# A nanobody against a Bacteriovoracales chagasin domain protein

The target was the proteinase inhibitor I42 chagasin domain-containing protein from Bacteriovoracales.

Target sequence: MHNLKTIIFAFCFTFTSAVLGADTLKLDGGVFDNVDGSAKIEQVKDGQNKVTINLDNLKPNSLYTVWLVNEKPEMSMTGLGSGNYSFQTDSEGNGTYTATINKGELAKWQVLKVVLHPDGNPKNMKNIKSAATGDLTKVQRAAE

Starting nanobody, numbered sequentially along the chain: EVQLVESGGGLVQAGGSLRLSCVASGITIGNNILAWYRQPPGNERDWVATIFRKGTYYADSVKGRFTVSRDNAKNTLYLQMNSLEPEDTATYYCWDFLKEIWGQGTLVTVSS

Here is the predicted structure of the unmutated complex.
């Protein structure tokens, strides 16, 4: 087989380029003025998406949780990722959250929500505030 | 269009009870996070209670006296208020977490 090197190159080419993509979703503020942020969605390892959320102008030194939400056909919510689905902002109100989620699972969800927990307890819904929102239906990679 | 309409407010004596309703249209309240807030005259809007799934959460000032509940068949959120005190006087609002929509409010006045 004279072109075995060519076959190997073609095989490597198909594994690295066609599967991985990234989309960025703008996150709009809620209770706070001037919140600005994004969720970057990257296809990583076979069958998984990595979601990276960056937000600024949040309440500083505060705890937030990240949720996936469906309005239709029925209202439902689940945390994005594992554990407590939470991050904490720095003294300037900047926050970052990263999670992985199975490819087919992310595609089931319509809305991304970021929630402030004023008491600092991610398991407690006392006096929660909506901090940021994103429309997942606008992200092509989330639908795959 | 999503709307929330509160009702059931009025004048009540201290120690009395009142039940507020919040009827939702344009959304199914289902497993949404729903809350009651109140705004005393001349003050900021304060959180009162939240319902999420089977969980209920209350401000310390109303715990044990107020009960939040919902009826999915009627698409309605309720606040049962018992042992009312003059300090409970406020306009009461319901709030929908998903759409971040407020109702127009219903006034509760507790006389001493």
């Amino acid at each position: 087989m004279h072109n075995l090197k060519t076959i190997i190159f073609a095989f490597c080419f198909t594994f690295t380029s066609a599967v991985l993509g990234a989309d960025t979703l703008k996150l709009d503020g809620g209770v706070f003025d001037n919140v600005d942020g994004s969720a970057k969605i990257e296809q990583v390892k076979d069958g998984q998406n990595k979601v990276t959320i960056n937000l600024d102008n949040l309440k500083p030194n505060s705890l937030y949780t990240v949720w996936l939400v469906n309005e239709k056909p029925e209202m439902s919510m689940t945390g994005l990722g594992s554990g407590n689905y939470s991050f904490q902002t720095d003294s300037e109100g900047n926050g970052t959250y990263t999670a992985t989620i199975n490819k087919g699972e992310l595609a089931k969800w319509q809305v991304l929500k970021v929630v402030l927990h004023p008491d600092g307890n991610p398991k407690n819904m006392k006096n929660i505030k909506s901090a940021a929102t994103g429309d997942l239906t606008k992200v092509q990679r989330a639908a795959e | 269009e999503v709307q929330l309409v509160e009702s059931g407010g009025g004048l009540v004596q201290a120690g009395g009870s009142l039940r507020l309703s919040c009827v939702a249209s344009g959304i199914t309240i289902g497993n949404n996070i729903l809350a009651w807030y109140r705004q005393p005259p001349g003050n900021e809007r304060d959180w009162v209670a939240t319902i999420f799934r089977k969980g209920t959460y209350y401000a310390d000032s109303v715990k044990g006296r107020f009960t939040v509940s919902r009826d999915n068949a009627k698409n309605t959120l309720y606040l049962q208020m018992n042992s009312l005190e003059p300090e409970d006087t406020a306009t009461y609002y319901c709030w929908d977490f998903l759409k971040e929509i407020w109702g127009q409010g219903t006034l509760v006045t507790v006389s001493s």

All structures here were modelled, so every effect on binding is a prediction rather than a measurement.

## The binder's loops and their contacts

The first design paired p.Tyr58Val in CDR2 with p.Leu98Met in CDR3. Tyr58 had only grazed target Lys126, whereas Leu98 had rested against target Val69, Glu71 and Met75, its backbone hydrogen-bonded to Lys113. Summed up briefly, predicted binding was far worse. No reliable pose emerged, so neither change could be singled out.

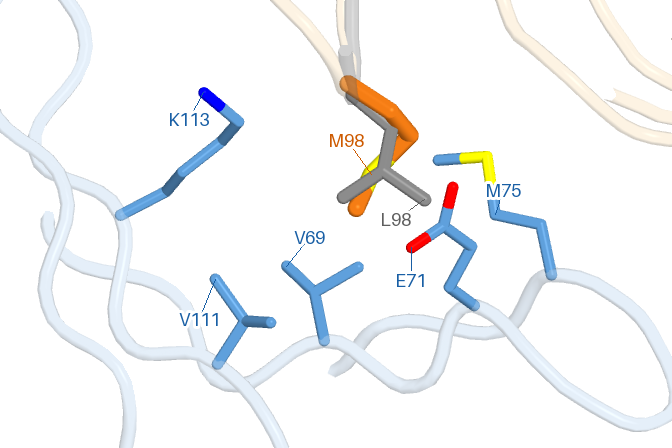
The p.Leu98Met change, old side chain gray and new orange, with target Val69, Glu71, Met75, Val111 and Lys113 in blue. Here and below, any dashes link polar atoms that lie close in one sampled model; the text follows the consensus of the predictions, so the two can differ.

Next, p.Leu98Val replaced the same leucine, while p.Tyr57Val removed a ring that had lain along target Asn124, Met125 and Lys126. According to the prediction, this variant bound far worse than the working design, still the starting sequence. Its pose was uncertain; valine may have been too short at either site.

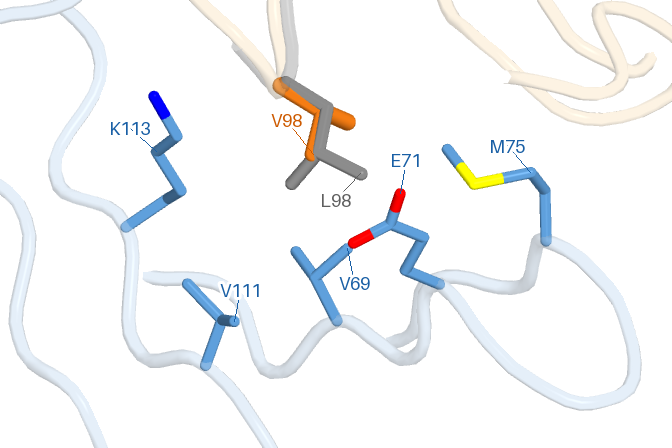
The p.Leu98Val change, overlaid on the earlier pose, near target Val69, Glu71, Met75 and Lys113.

In CDR1, p.Ile27Trp enlarged a residue that had just brushed target Glu71. The variant was a weaker predicted binder than the working design. The tryptophan reached target Met75, but binder Leu98 traded its backbone hydrogen bond with target Lys113 for simple packing, possibly a poor exchange.

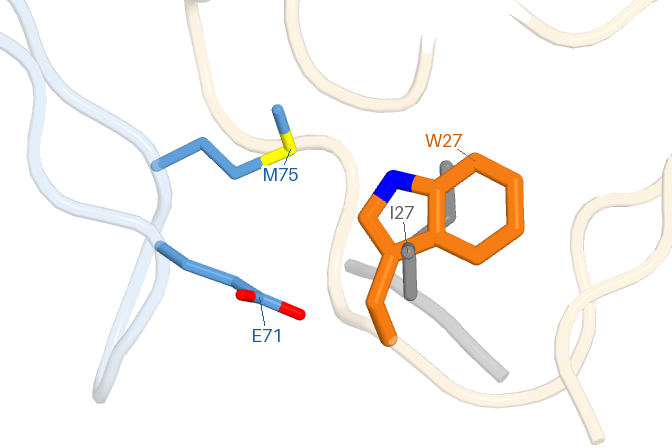
The p.Ile27Trp change beside target Glu71 and Met75.

In CDR2, p.Arg53Val came with p.Tyr57Trp. Arg53 had hydrogen-bonded to the backbone of target Met77, and Tyr57 had covered the target's Asn124–Lys126 loop segment. Relative to the working design, the pair made a far poorer binder in the model. Without a dependable pose, contacts could not explain why.

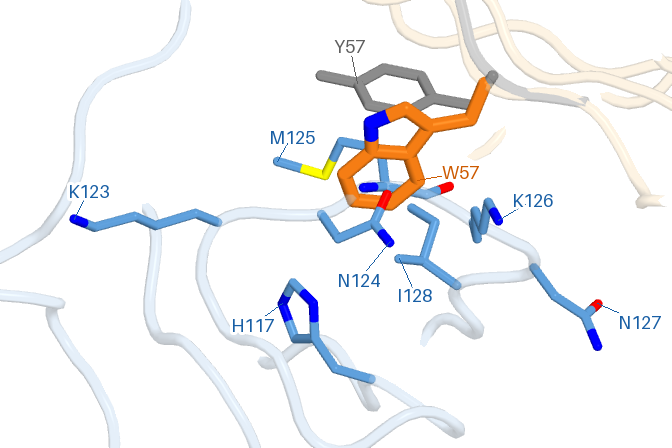
The p.Tyr57Trp change, overlaid on the earlier pose, near target Asn124, Met125 and Lys126.

## CDR1 and the target loop around Met75

The change p.Gly30Lys put a long, positively charged side chain where glycine had made no lasting target contact. Predicted affinity increased over the working design. Lys30 formed a salt bridge with target Glu74, and binder Asn31 gained a hydrogen bond to the backbone of target Met75. Pairing opposite charges probably helped settle CDR1 against this loop. The variant became the working design.

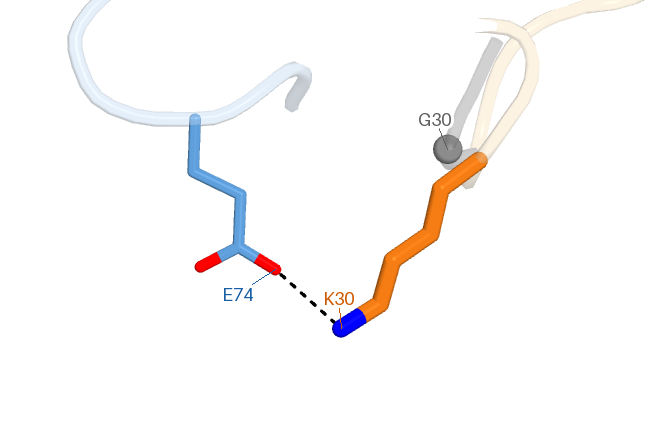
The p.Gly30Lys change beside target Glu74.

Next door, p.Asn31His replaced the asparagine that now both touched target Met75 and bonded to its backbone. Assessed against the target, it brought a predicted loss in affinity. Histidine kept the packing but not the hydrogen bond, suggesting that its ring could not reproduce the amide's geometry.

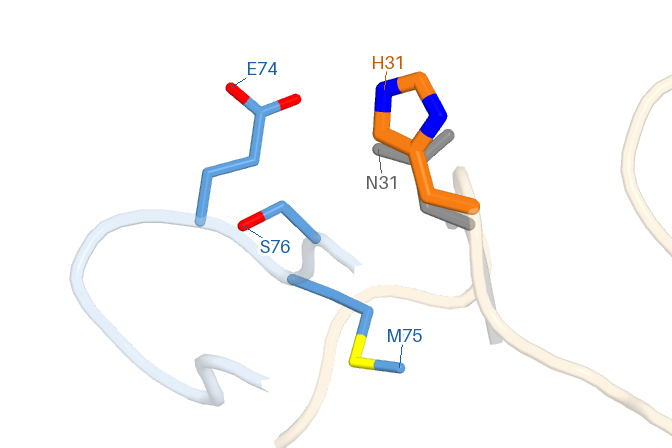
The p.Asn31His change with target Glu74, Met75 and Ser76.

With p.Asn32Leu, another asparagine lying against target Met75 became hydrophobic. The short verdict on predicted binding was far worse. Leucine still touched Met75, but binder Asn31 lost its bond to that residue's backbone. Asn32 may have helped shape CDR1, a role that matching a greasy side chain to methionine would not replace.

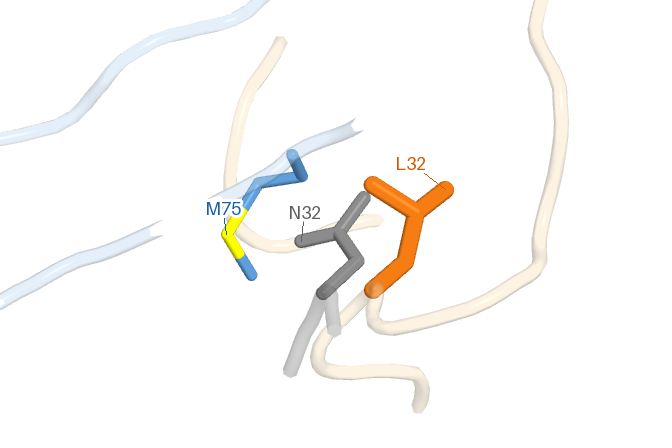
The p.Asn32Leu change beside target Met75.

Another design combined p.Asn32Trp, at that same Met75 contact, with p.Tyr58Leu, where tyrosine had skimmed target Lys126. The prediction had it binding worse than the working design. Trp32 touched target Glu71 and Met75, and Leu58 remained marginal. Binder Tyr57 and Leu98, however, lost contact with target Asn124 and Met75, respectively. Either change might have disturbed the surrounding fit.

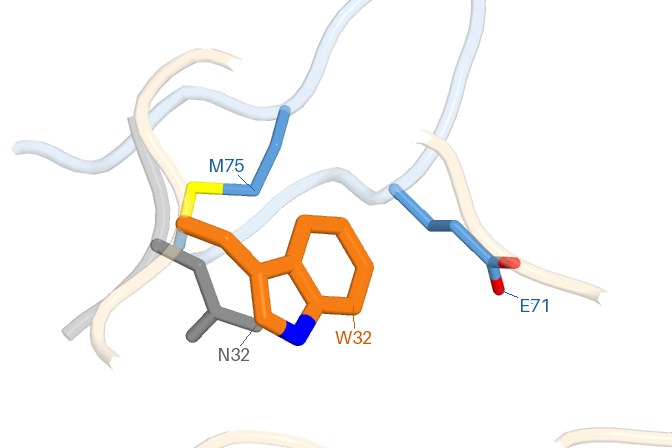
The p.Asn32Trp change with target Glu71 and Met75.

## CDR3 and the target's strands

At the base of CDR3, p.Trp95Ile replaced a ring that had scarcely reached target Ser130. This variant was a weaker binder than the working design in the model. Ile95 made no stable target contact, binder Phe97 lost its packing and backbone bond with target Lys113, and binder Lys30 lost its salt bridge. The tryptophan perhaps supported the loops from within the nanobody.

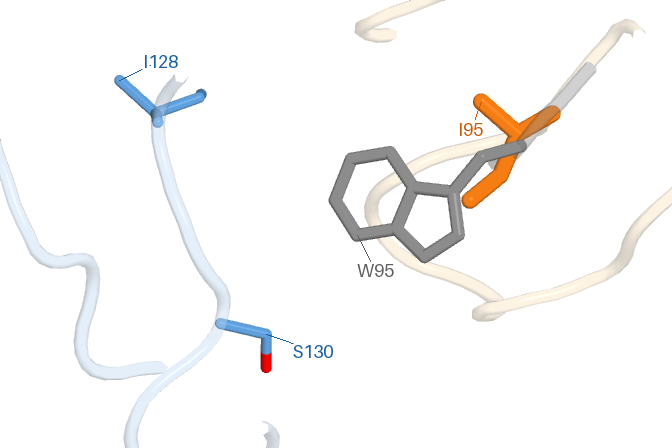
The p.Trp95Ile change near target Ile128 and Ser130.

The change p.Glu100Asp shortened a side chain that had formed a salt bridge with target Lys113 and hydrogen bonds with Ser130 and Thr133. Compared with the working design, it made a far poorer predicted binder. Aspartate merely rested against Ser130, and new hydrogen bonds elsewhere did not compensate. It carried the same charge but, one carbon shorter, apparently lacked the reach.

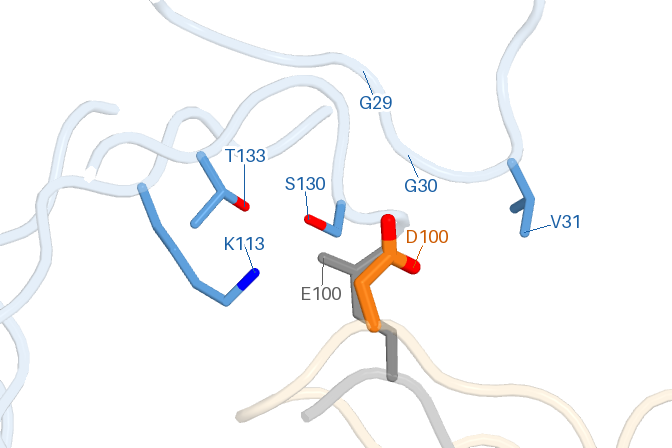
The p.Glu100Asp change near target Lys113, Ser130 and Thr133.

Then p.Phe97Trp and p.Leu98Trp enlarged adjacent residues. Phe97 had nestled among target Met77, Lys113, Val115 and Ile128, and Leu98 against target Glu71 and Met75. Computed affinity decreased relative to the working design. Both tryptophans packed broadly, but the salt bridges from binder Asp60 to target Lys126 and binder Lys99 to target Glu71 disappeared, as did binder Glu100's bond to target Thr133. The added bulk may have displaced these polar partners.

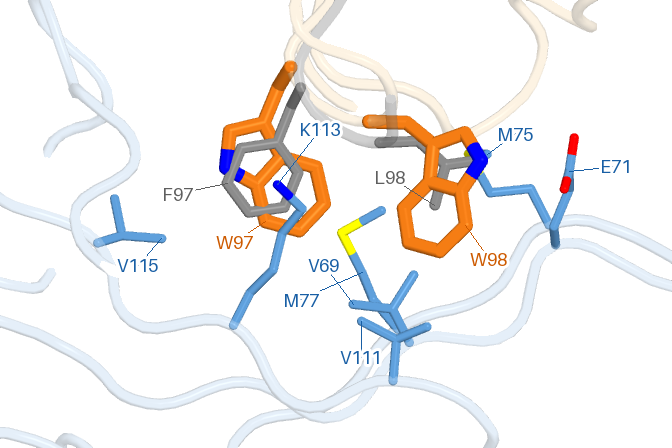
The p.Phe97Trp and p.Leu98Trp changes among target Val69, Glu71, Met75, Met77, Val111, Lys113 and Val115.

## Around target Met77 and the neighboring loops

One design joined the reversion p.Lys30Gly to p.Ile33Val. Lys30 had paired with target Glu74, while Ile33 had spanned target Met77 and Ile128. The result was a large predicted loss in affinity. The salt bridge and binder Asn31's hydrogen bond vanished, and valine reached only Ile128. Both changes plausibly contributed.

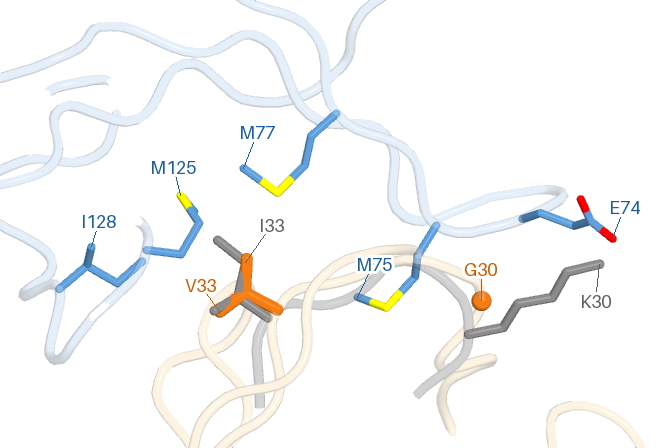
The p.Lys30Gly and p.Ile33Val changes with target Glu74, Met75, Met77, Met125 and Ile128.

On its own, p.Ile33Pro altered the same link between target Met77 and Ile128. In two words, the prediction was much worse. Proline kept only Met77, and binder Phe97 lost its backbone bond to target Lys113. Isoleucine seemed to suit this spot by reaching both hydrophobic partners, which neither replacement did; proline may also have constrained the backbone.

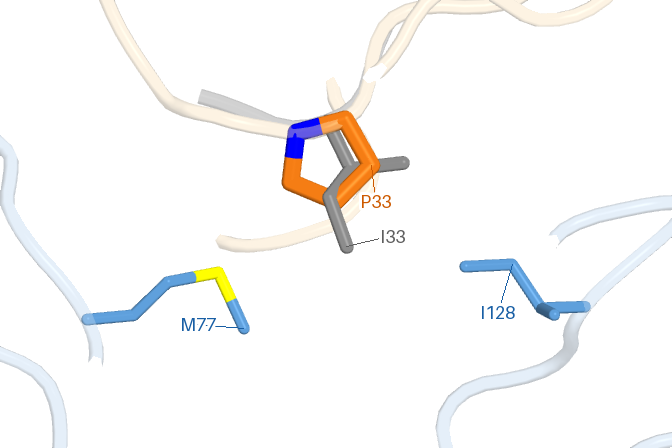
The p.Ile33Pro change with target Met77 and Ile128.

The change p.Leu98Gln introduced an amide where leucine had leaned on target Glu71 and Met75. According to the model, the variant bound far worse than the working design. Glutamine retained Met75 and the backbone bond to target Lys113 but lost Glu71, and binder Lys30's salt bridge broke. Taken with the earlier replacements, this suggested that both leucine's shape and its hydrophobicity mattered.

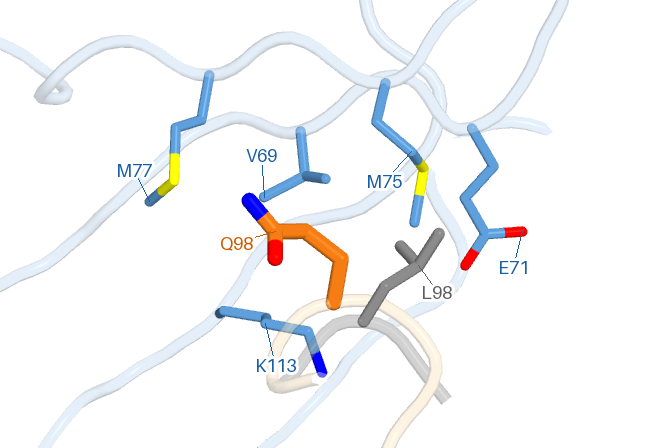
The p.Leu98Gln change among target Val69, Glu71, Met75, Met77 and Lys113.

Next came p.Phe52Trp with p.Lys99Arg. Phe52 had sat against target Met77 and Met125, and Lys99 had formed a salt bridge with target Glu71. This variant was a stronger predicted binder than the working design and replaced it. Trp52 kept both methionines and added target Trp67, while Arg99 preserved the bridge, although binder Arg53 and Leu98 lost their hydrogen bonds. The larger ring plausibly covered this hydrophobic patch better, but neither change was tested alone.

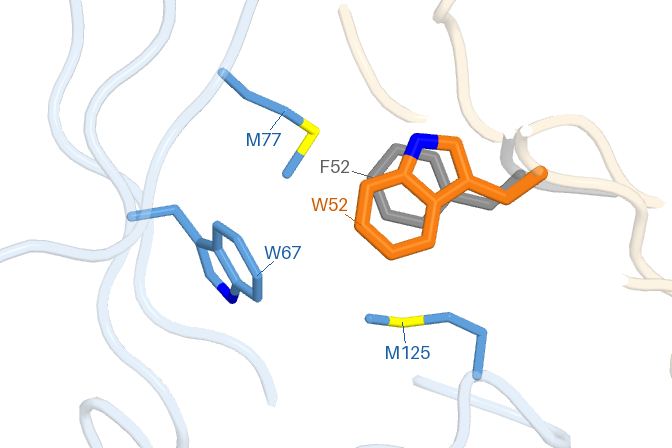
The p.Phe52Trp change with target Trp67, Met77 and Met125.

A further design combined p.Tyr57Trp with p.Phe97Val. Tyr57 had lined target Asn124, Met125 and Lys126, while Phe97 had contacted target Met77, Lys113 and Val115. Relative to the working design, the pair made a far poorer predicted binder. Trp57 added a hydrogen bond to Asn124, but Val97 touched only target Ile128, the pose shifted, and binder Lys30 and Asn31 lost their partners. Removing the ring at position 97 may have unseated the interface, though Trp57 could have shared the blame.

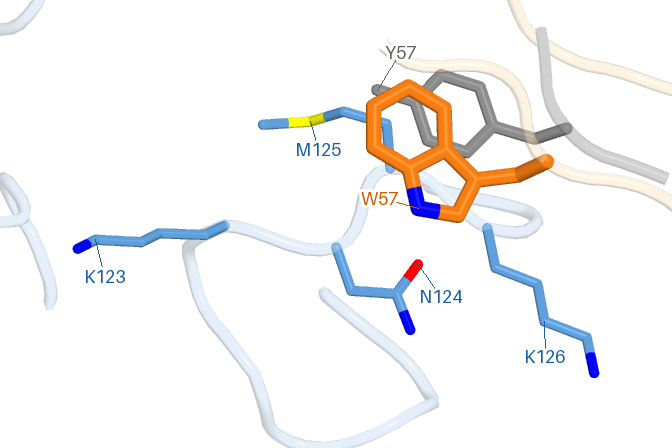
The p.Tyr57Trp change beside target Lys123, Asn124, Met125 and Lys126.

## The whole interface

The best design carried p.Gly30Lys, p.Phe52Trp and p.Lys99Arg. It was predicted to bind far better than the starting nanobody, and its interface was modelled with confidence.

Final sequence: EVQLVESGGGLVQAGGSLRLSCVASGITIKNNILAWYRQPPGNERDWVATIWRKGTYYADSVKGRFTVSRDNAKNTLYLQMNSLEPEDTATYYCWDFLREIWGQGTLVTVSS

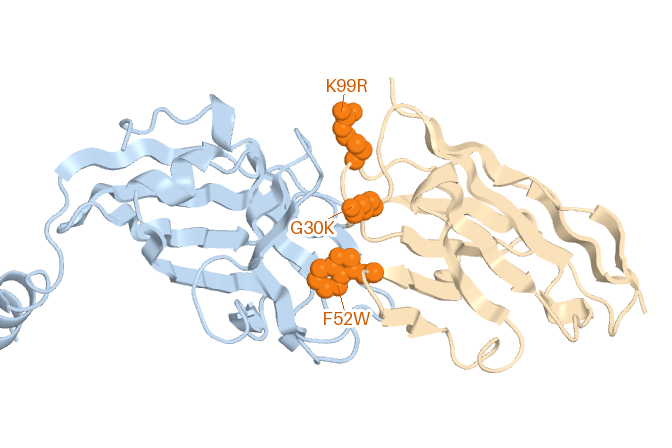
The final complex, with the target pale blue, the binder pale orange and side chains differing from the start as orange spheres.

The predictions favored a hydrophobic center of well-fitted binder side chains: Ile33 spanning target Met77 and Ile128, Phe97 against target Met77 and Val115, Leu98 beside target Met75, and a large aromatic at position 52 near target Trp67 and Met125. Binder Trp47 and Tyr57 lined the target loop around Lys126.

Around that center, they favored complementary charges with enough reach: positive residues at binder positions 30 and 99 for target Glu74 and Glu71, and glutamate at 100 for target Lys113, with binder Asp60 facing target Lys126. They also favored keeping binder Asn31, Asn32 and Trp95. They argued against shortening Glu100, placing proline at 33 or glutamine at 98, and adding bulk at 27, 32 or the 97–98 pair, where new packing came at the expense of existing contacts.